Mutating a nanobody against a DUF559 domain-containing protein

The target is a DUF559 domain-containing protein from Pseudonocardiaceae.

Target sequence: MVDACRRLSRRIRLTTAHWNVTLASADGVIIGRPDAWYDDVGLAWEIDSRAFHYGPRDYERTLARNSRYAAAGILVVQTLPARLRDNPEAVAAELEKAHRAAAARPRPPVRIVEGS

Starting nanobody, numbered sequentially along the chain: QVQLVESGGGLVQAGGSLRLSCAASGFTSSVWRMEWYRQAPGKEREGIAGITSGGHGTRYADSVKGRFTISRDNAKNTVYLQMNSLKPEDTAVYYCNVWARLEKGTSNGYWGQGTQVTVSA

In silico complex, binder last:
């Protein structure tokens, strides 16, 4: 799944994303590990069907993740894998719009930390 | 090692123009952001303009919009700040900053040493 998403995402000619990197705040607190991260502007791209599928625990984890991203100033785009497969042009347009919006603001105090 | 060298500062009369350059070397990431900051005596360092590696994402602080233009030359790995209609309030040390990840390490910001801009009345 991740490899298929990476192949499809290469058709999207934004900037090169960092895949599955761990993020921390300026003071070293771990924020999360998005599927794709646009380090130039602070944009996280989550290609994650589990957020919608079935358990209150999964939903709660997604809400908690999104709260951490919001508190850190991270812009988030969430995309279902099926939508990326079936309508990649719409997904690309959504990502481009979000990247432009993130670029127009001060970059958030978020860094990639070693690993990944 | 990442090295950032600012140039183009100097003394100019109000209403004049200057063009700053920031030449960067020593980083290999294709995903980066370069920003110009300035710091006047007794004030905090202020981010005033930014540009992303693709060139599509630019940002300007309200205090410089319409007067300053950021641009890049990828072949020379250099970012420019064209400063027009300069005011005494623009007097500051101007710093270049690049945000990038080096070779699968931590992403980080790197600073140049700064170039002085002085705008006389």
């Amino acid at each position: 799944m991740v490899d298929a998403c990476r192949r499809l995402s290469r058709r999207i000619r934004l900037t090169t994303a960092h895949w599955n990197v761990t993020l921390a705040s300026a003071d070293g607190v771990i924020i999360g590990r998005p599927d794709a991260w646009y380090d130039d502007v602070g944009l996280a791209w989550e290609i994650d069907s589990r957020a919608f599928h079935y358990g209150p625990r999964d939903y709660e984890r997604t809400l908690a993740r999104n709260s951490r991203y919001a508190a850190a100033g991270i812009l988030v785009v969430q995309t279902l894998p099926a939508r990326l497969r079936d309508n990649p042009e719409a997904v690309a347009a959504e990502l481009e719009k979000a990247h432009r919006a993130a670029a127009a603001r001060p970059r958030p105090p978020v860094r990639i930390v070693e690993g990944s | 090692q990442v090295q950032l060298v600012e140039s183009g500062g100097g003394l100019v009369q109000a209403g004049g123009s200057l063009r700053l350059s920031c030449a960067a070397s020593g980083f290999t990431s294709s995903v980066w952001r370069m920003e110009w900051y300035r710091q006047a005596p007794g004030k905090e360092r202020e981010g005033i303009a930014g540009i992303t590696s693709g060139g599509h994402g630019t940002r300007y602080a309200d205090s410089v919009k319409g007067r300053f233009t950021i641009s890049r030359d990828n072949a020379k790995n250099t970012v420019y700040l064209q400063m027009n209609s300069l005011k005494p309030e623009d007097t500051a040390v101007y710093y270049c900053n690049v945000w990038a990840r080096l070779e699968k390490g931590t992403s980080n910001g790197y600073w140049g040493q700064g170039t002085q801009v002085t705008v006389s009345a």

All structures and effects on binding here are computed, not measured.

1. Problem: Should a design with T106I and S107Q be prioritized? Solution: No, predicted binding falls sharply. In the starting design's CDR3, Thr106 rests against the target's Arg111, while Ser107 hydrogen-bonds to the target's Asp39, Arg111 and Ile112. The mutant cannot be placed reliably on the target. Longer glutamine may disrupt that network, though this pair does not separate the two effects.

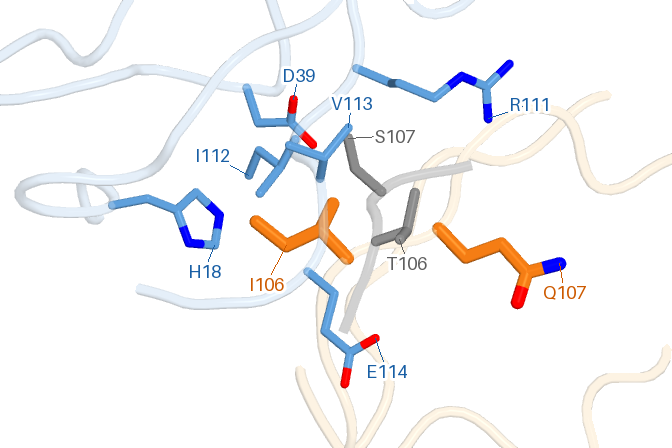
T106I and S107Q overlaid on the earlier pose, with old side chains gray, new ones orange and target residues, including Asp39, Arg111 and Ile112, blue. Only one of the repeated predictions is pictured each time, with dashes for its possible hydrogen bonds; only those that persist from model to model count as bonds in the text.

2. Problem: What is the expected outcome of V31F? Solution: Binding is likely much impaired relative to the working design, still the starting sequence. Val31 in CDR1 sits against the target's Thr16 and Asp40. With phenylalanine no dependable complex emerges, suggesting too little room for an aromatic ring.

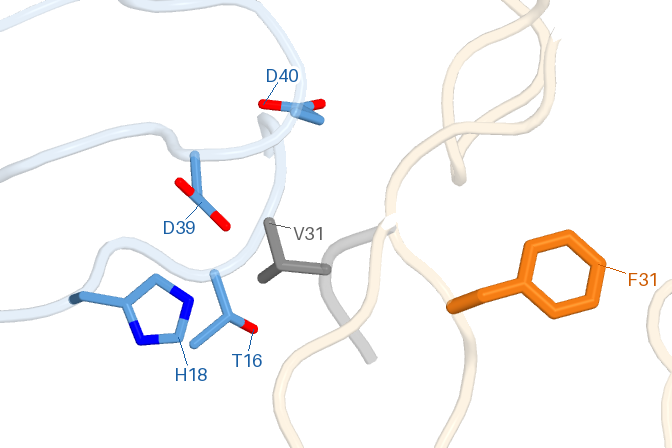
V31F overlaid on the earlier pose, with target Thr16, His18, Asp39 and Asp40.

3. Problem: Does the W99M design bind more tightly or more loosely than the working design? Solution: Far more loosely, the prediction says. Trp99 in CDR3 hydrogen-bonds to the target's Asp39 and lies against its Arg107 and Arg111. Methionine offers neither the ring NH nor the flat face that suits arginine, which may be why its binding mode is uncertain.

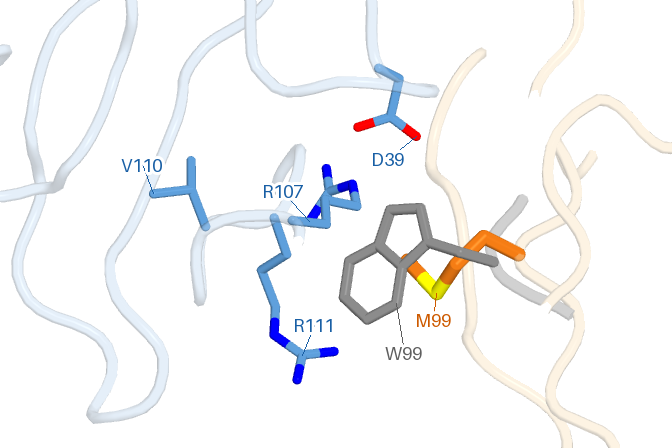
W99M overlaid on the earlier pose, with target Asp39, Arg107 and Arg111.

4. Problem: Does S107Q alone improve recognition of the target? Solution: No, predicted recognition is far worse. The binder's Ser107 bonds to the target's Asp39 and Ile112 through its hydroxyl, and to Arg111 and Ile112 through its backbone. Glutamine is also polar but probably too long for such close pairing. It is enough to unsettle the pose without T106I.

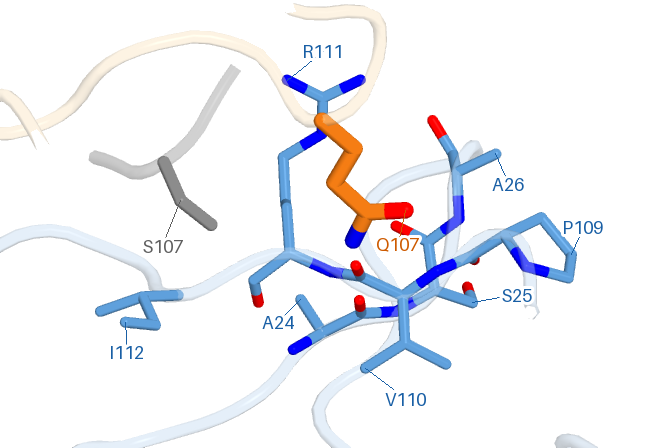
S107Q overlaid on the earlier pose, with target Val110, Arg111 and Ile112.

5. Problem: Do W99L and K104R leave affinity intact? Solution: No, predicted affinity drops steeply, and no trustworthy pose remains. Lys104 in CDR3 only grazes the target's Gly115, and arginine keeps its charge. The likelier cause is leucine, which cannot replace Trp99's hydrogen bond to the target's Asp39, but neither mutation is tested alone.

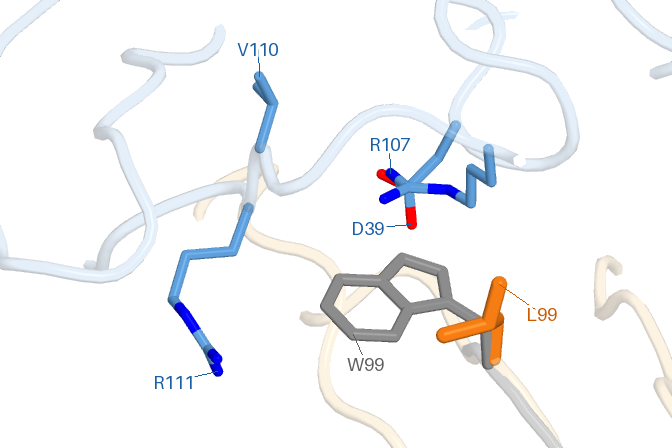
W99L overlaid on the earlier pose, with target Asp39, Arg107 and Arg111.

6. Problem: Does a design with R101K and S107G deserve priority? Solution: No, computed binding is far weaker, with no settled docking. Arg101 in CDR3 lies along the target's His18 and Ile112, and lysine keeps the charge without the flat guanidinium group. Glycine removes the hydroxyl that links the binder's Ser107 to the target's Asp39. Either loss could matter.

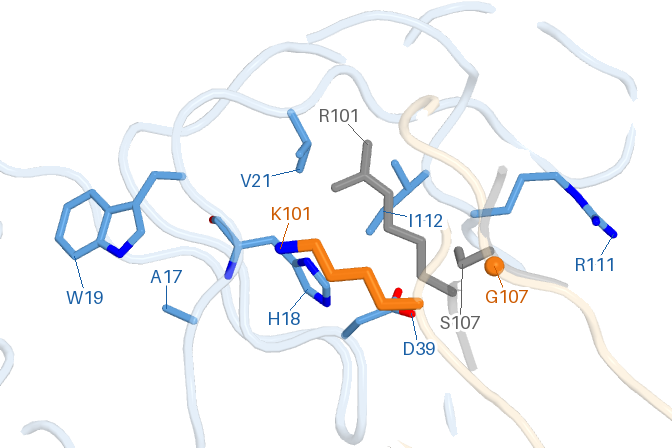
R101K and S107G overlaid on the earlier pose, with target His18, Asp39 and Ile112.

7. Problem: How is G105F expected to compare with the working design? Solution: Binding is likely much impaired, and the pose becomes unreliable. Gly105 in CDR3 only brushes the target's Ile112, so lost contact explains little. The loop may need glycine's flexibility, or lack space for a ring.

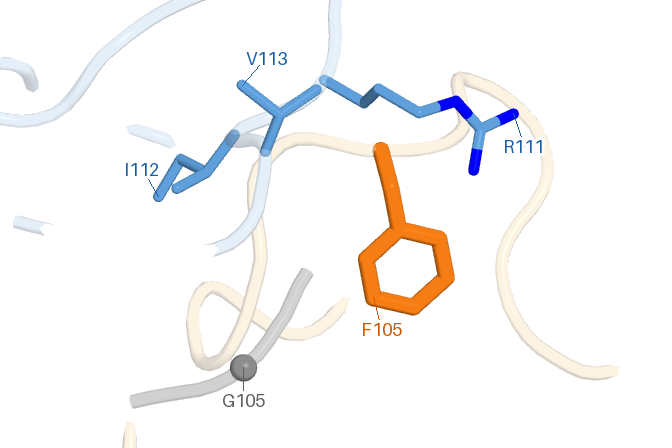
G105F overlaid on the earlier pose, with target Arg111, Ile112 and Val113.

8. Problem: Does A100D tighten or loosen binding? Solution: It is predicted to loosen binding greatly. Ala100 in CDR3 makes only glancing contact with the target's Asp39. Aspartate would put one negative charge beside another, a plausible reason why no convincing complex forms.

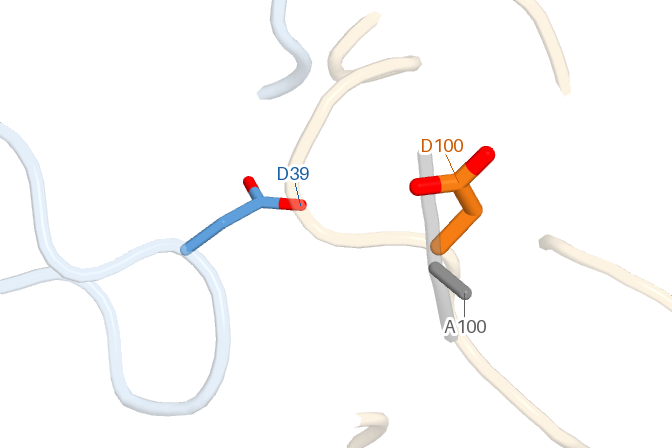
A100D overlaid on the earlier pose, with target Asp39.

9. Problem: Does T52V confer better recognition? Solution: Yes, predicted recognition improves, and this becomes the working design. Thr52 in CDR2 skims the target's Asp40, Val41 and Ala103, whereas valine settles against Asp40. Swapping a hydroxyl for a methyl keeps the branched shape and may spare the cost of burying a polar group with no steady partner.

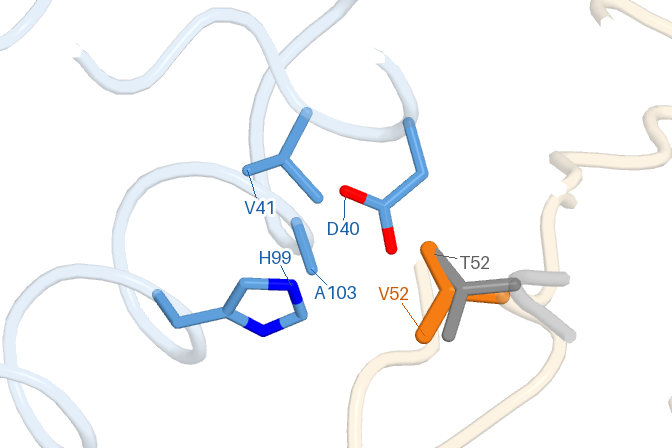
T52V with target Asp40, Val41, His99 and Ala103.

10. Problem: Is affinity intact after G54L and W99Y? Solution: No, predicted affinity drops, so neither is kept. Gly54 in CDR2 hardly reaches the target's Thr15 and His99, while leucine meets its Arg13 and Leu14. The binder's Tyr99 keeps the hydrogen bond to the target's Asp39 and adds one to Arg107, but no longer lies against Arg111. The binder's Ser107 also loses its bond to Arg111, and its Arg33 and Val52 stop packing against Asp40. These losses seem to outweigh the gains, though either mutation could be responsible.

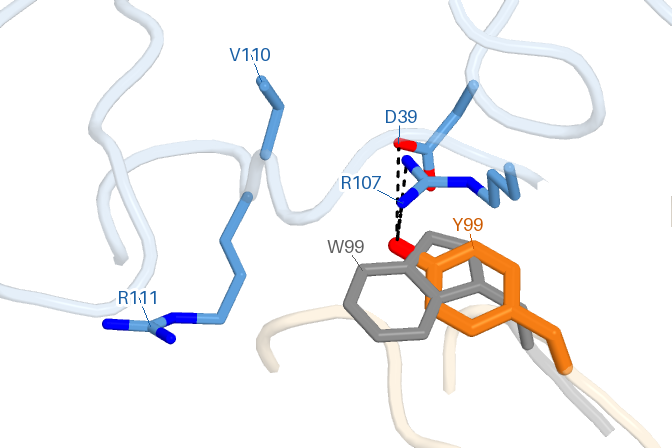
W99Y with target Asp39, Arg107 and Arg111.

11. Problem: Should G54P be prioritized? Solution: No, predicted binding falls sharply and the pose is lost. The binder's Gly54 has little contact with the target's Thr15 and His99 to give up. Proline restricts the backbone and removes its NH, so it may distort this CDR2 turn.

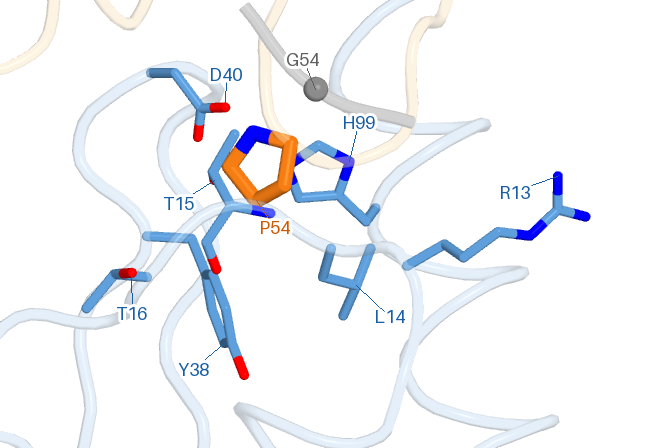
G54P overlaid on the earlier pose, with target Arg13, Thr15 and His99.

12. Problem: What outcome is expected from V31A? Solution: Binding is likely improved, and V31A joins T52V in the working design. The binder's Val31 touches the target's Thr15, Thr16 and Asp40, while alanine keeps only Thr15. Reduced contact does not itself explain a gain, but together with V31F it suggests a cramped spot that favors a small side chain.

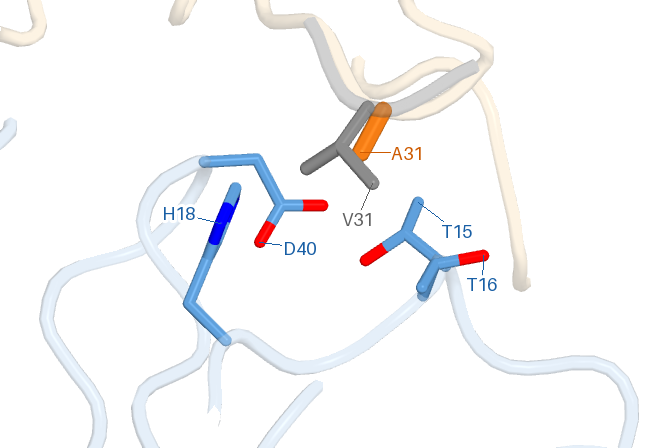
V31A with target Thr15, Thr16 and Asp40.

13. Problem: Do W99L and R101D make binding tighter or looser? Solution: Much looser in the prediction, with no stable placement. The binder's Arg101 now hydrogen-bonds to the target's His18 as well as lying along Ile112. Aspartate shortens it and reverses its charge, while leucine again removes Trp99's bond to the target's Asp39. Their shares of the loss are unknown.

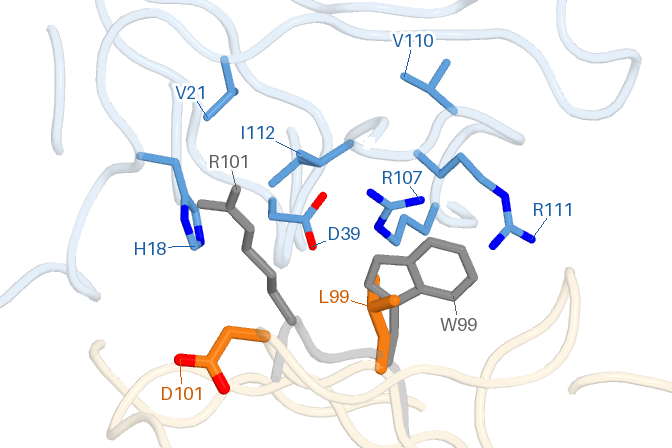
W99L and R101D overlaid on the earlier pose, with target His18, Asp39, Arg111 and Ile112.

14. Problem: Does R101Y improve recognition? Solution: No, computed recognition is far worse, and the binder's position is unresolved. Tyrosine is large and can hydrogen-bond, but it is neutral and stiffer than the binder's Arg101. Arginine's flexible reach or its charge seems to matter beside the target's His18 and Ile112.

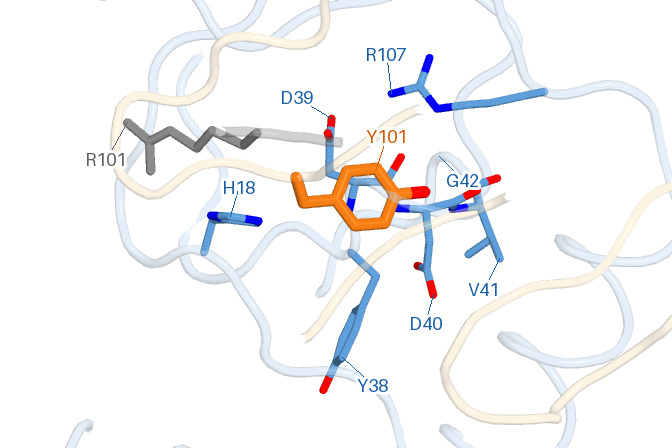
R101Y overlaid on the earlier pose, with target His18, Asp39 and Asp40.

15. Problem: Do S30D and G54N leave affinity unchanged? Solution: No, predicted affinity rises, and both enter the working design. Asp30 in CDR1 rests on the target's Thr16, which serine only skimmed, and Asn54 in CDR2 firms up contact with Thr15. The binder's Ala31 shifts from Thr15 to Thr16, its Val52 gains Thr15, and its Gly55 loses a backbone hydrogen bond to the target's Arg13. Short polar side chains plausibly suit these threonines, but the credit belongs to the pair.

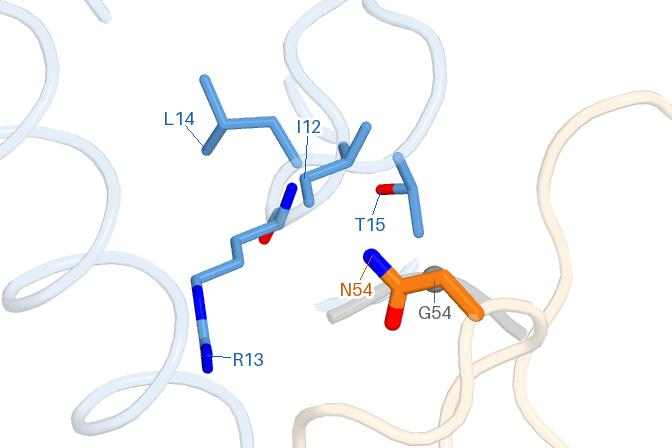
G54N with target Arg13, Leu14 and Thr15.

16. Problem: Should N108I take priority over the working design? Solution: No, predicted binding falls a long way. Asn108 in CDR3 hydrogen-bonds to the target's Arg111, which nonpolar isoleucine scarcely meets. The binder's Asp30 and Val52 also lose hold of the target's Thr16 and Thr15, so that bond may help seat the whole nanobody.

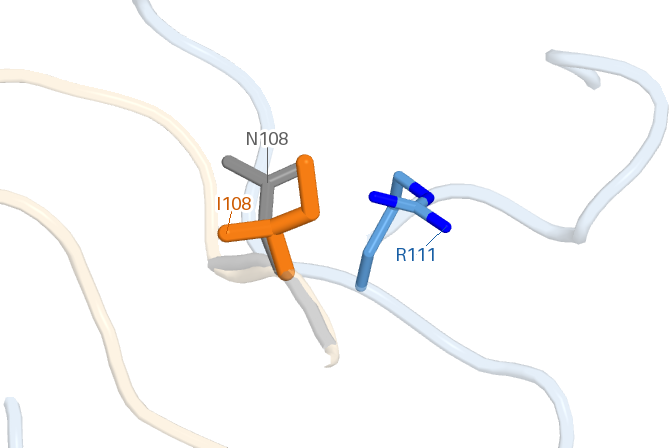
N108I with target Arg111.

17. Problem: What is expected of W99Y with N108D? Solution: Binding is likely much impaired, and neither is kept. The binder's Tyr99 hydrogen-bonds to the target's Arg107 instead of Asp39 and leaves Arg111. Its Asp108 finds no lasting partner, despite a charge that might suit Arg111. The binder's Asp30 gains a hydrogen bond to the target's Thr16, but Val52 loses Asp40 and Ser107 loses its bond to Arg111. Both Tyr99 designs weaken the hold on Arg111, although each carries a second mutation.

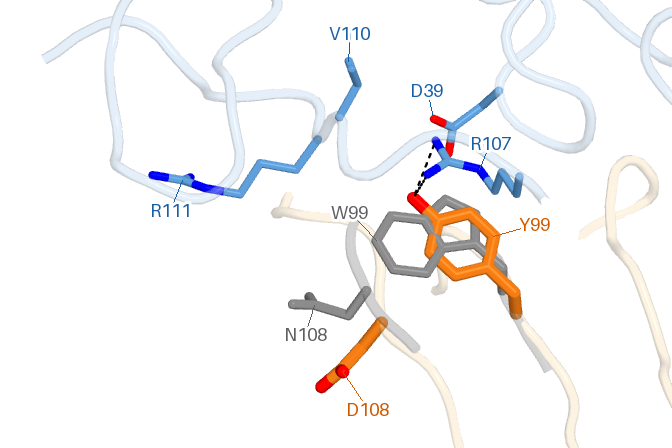
W99Y and N108D with target Asp39, Arg107 and Arg111.

The best design is design 15, carrying S30D, V31A, T52V and G54N. It is predicted to bind far better than the start, with a confidently modelled interface.

Final sequence: QVQLVESGGGLVQAGGSLRLSCAASGFTSDAWRMEWYRQAPGKEREGIAGIVSNGHGTRYADSVKGRFTISRDNAKNTVYLQMNSLKPEDTAVYYCNVWARLEKGTSNGYWGQGTQVTVSA

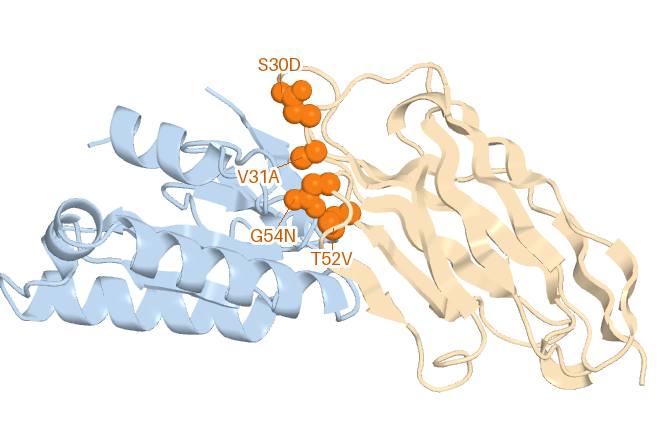
The final complex, with the target pale blue, the binder pale orange and side chains that differ from the start as orange spheres.

The predictions favor keeping CDR3 as it is. The target's Asp39, Arg107 and Arg111 suit tryptophan at binder position 99, with its broad ring and hydrogen-bond donor. Small, polar Ser107 ties the binder to Asp39 and the target strand at Arg111 and Ile112, Asn108 bonds to Arg111, and long, basic Arg101 meets His18. The binder's Arg33 and Arg59, never mutated here, hold the target's stretch from Ala103 to Arg107.

The predicted gains lie in CDR1 and CDR2, facing the target's Thr15, Thr16 and Asp40. They favor small alanine at binder position 31, nonpolar valine at 52, and aspartate at 30 together with asparagine at 54. They disfavor bulky rings at binder positions 31 and 105, proline at 54, an acid at 100, tyrosine at 101, a longer side chain at 107, and nonpolar replacements that remove the hydrogen bonds at 99 and 108.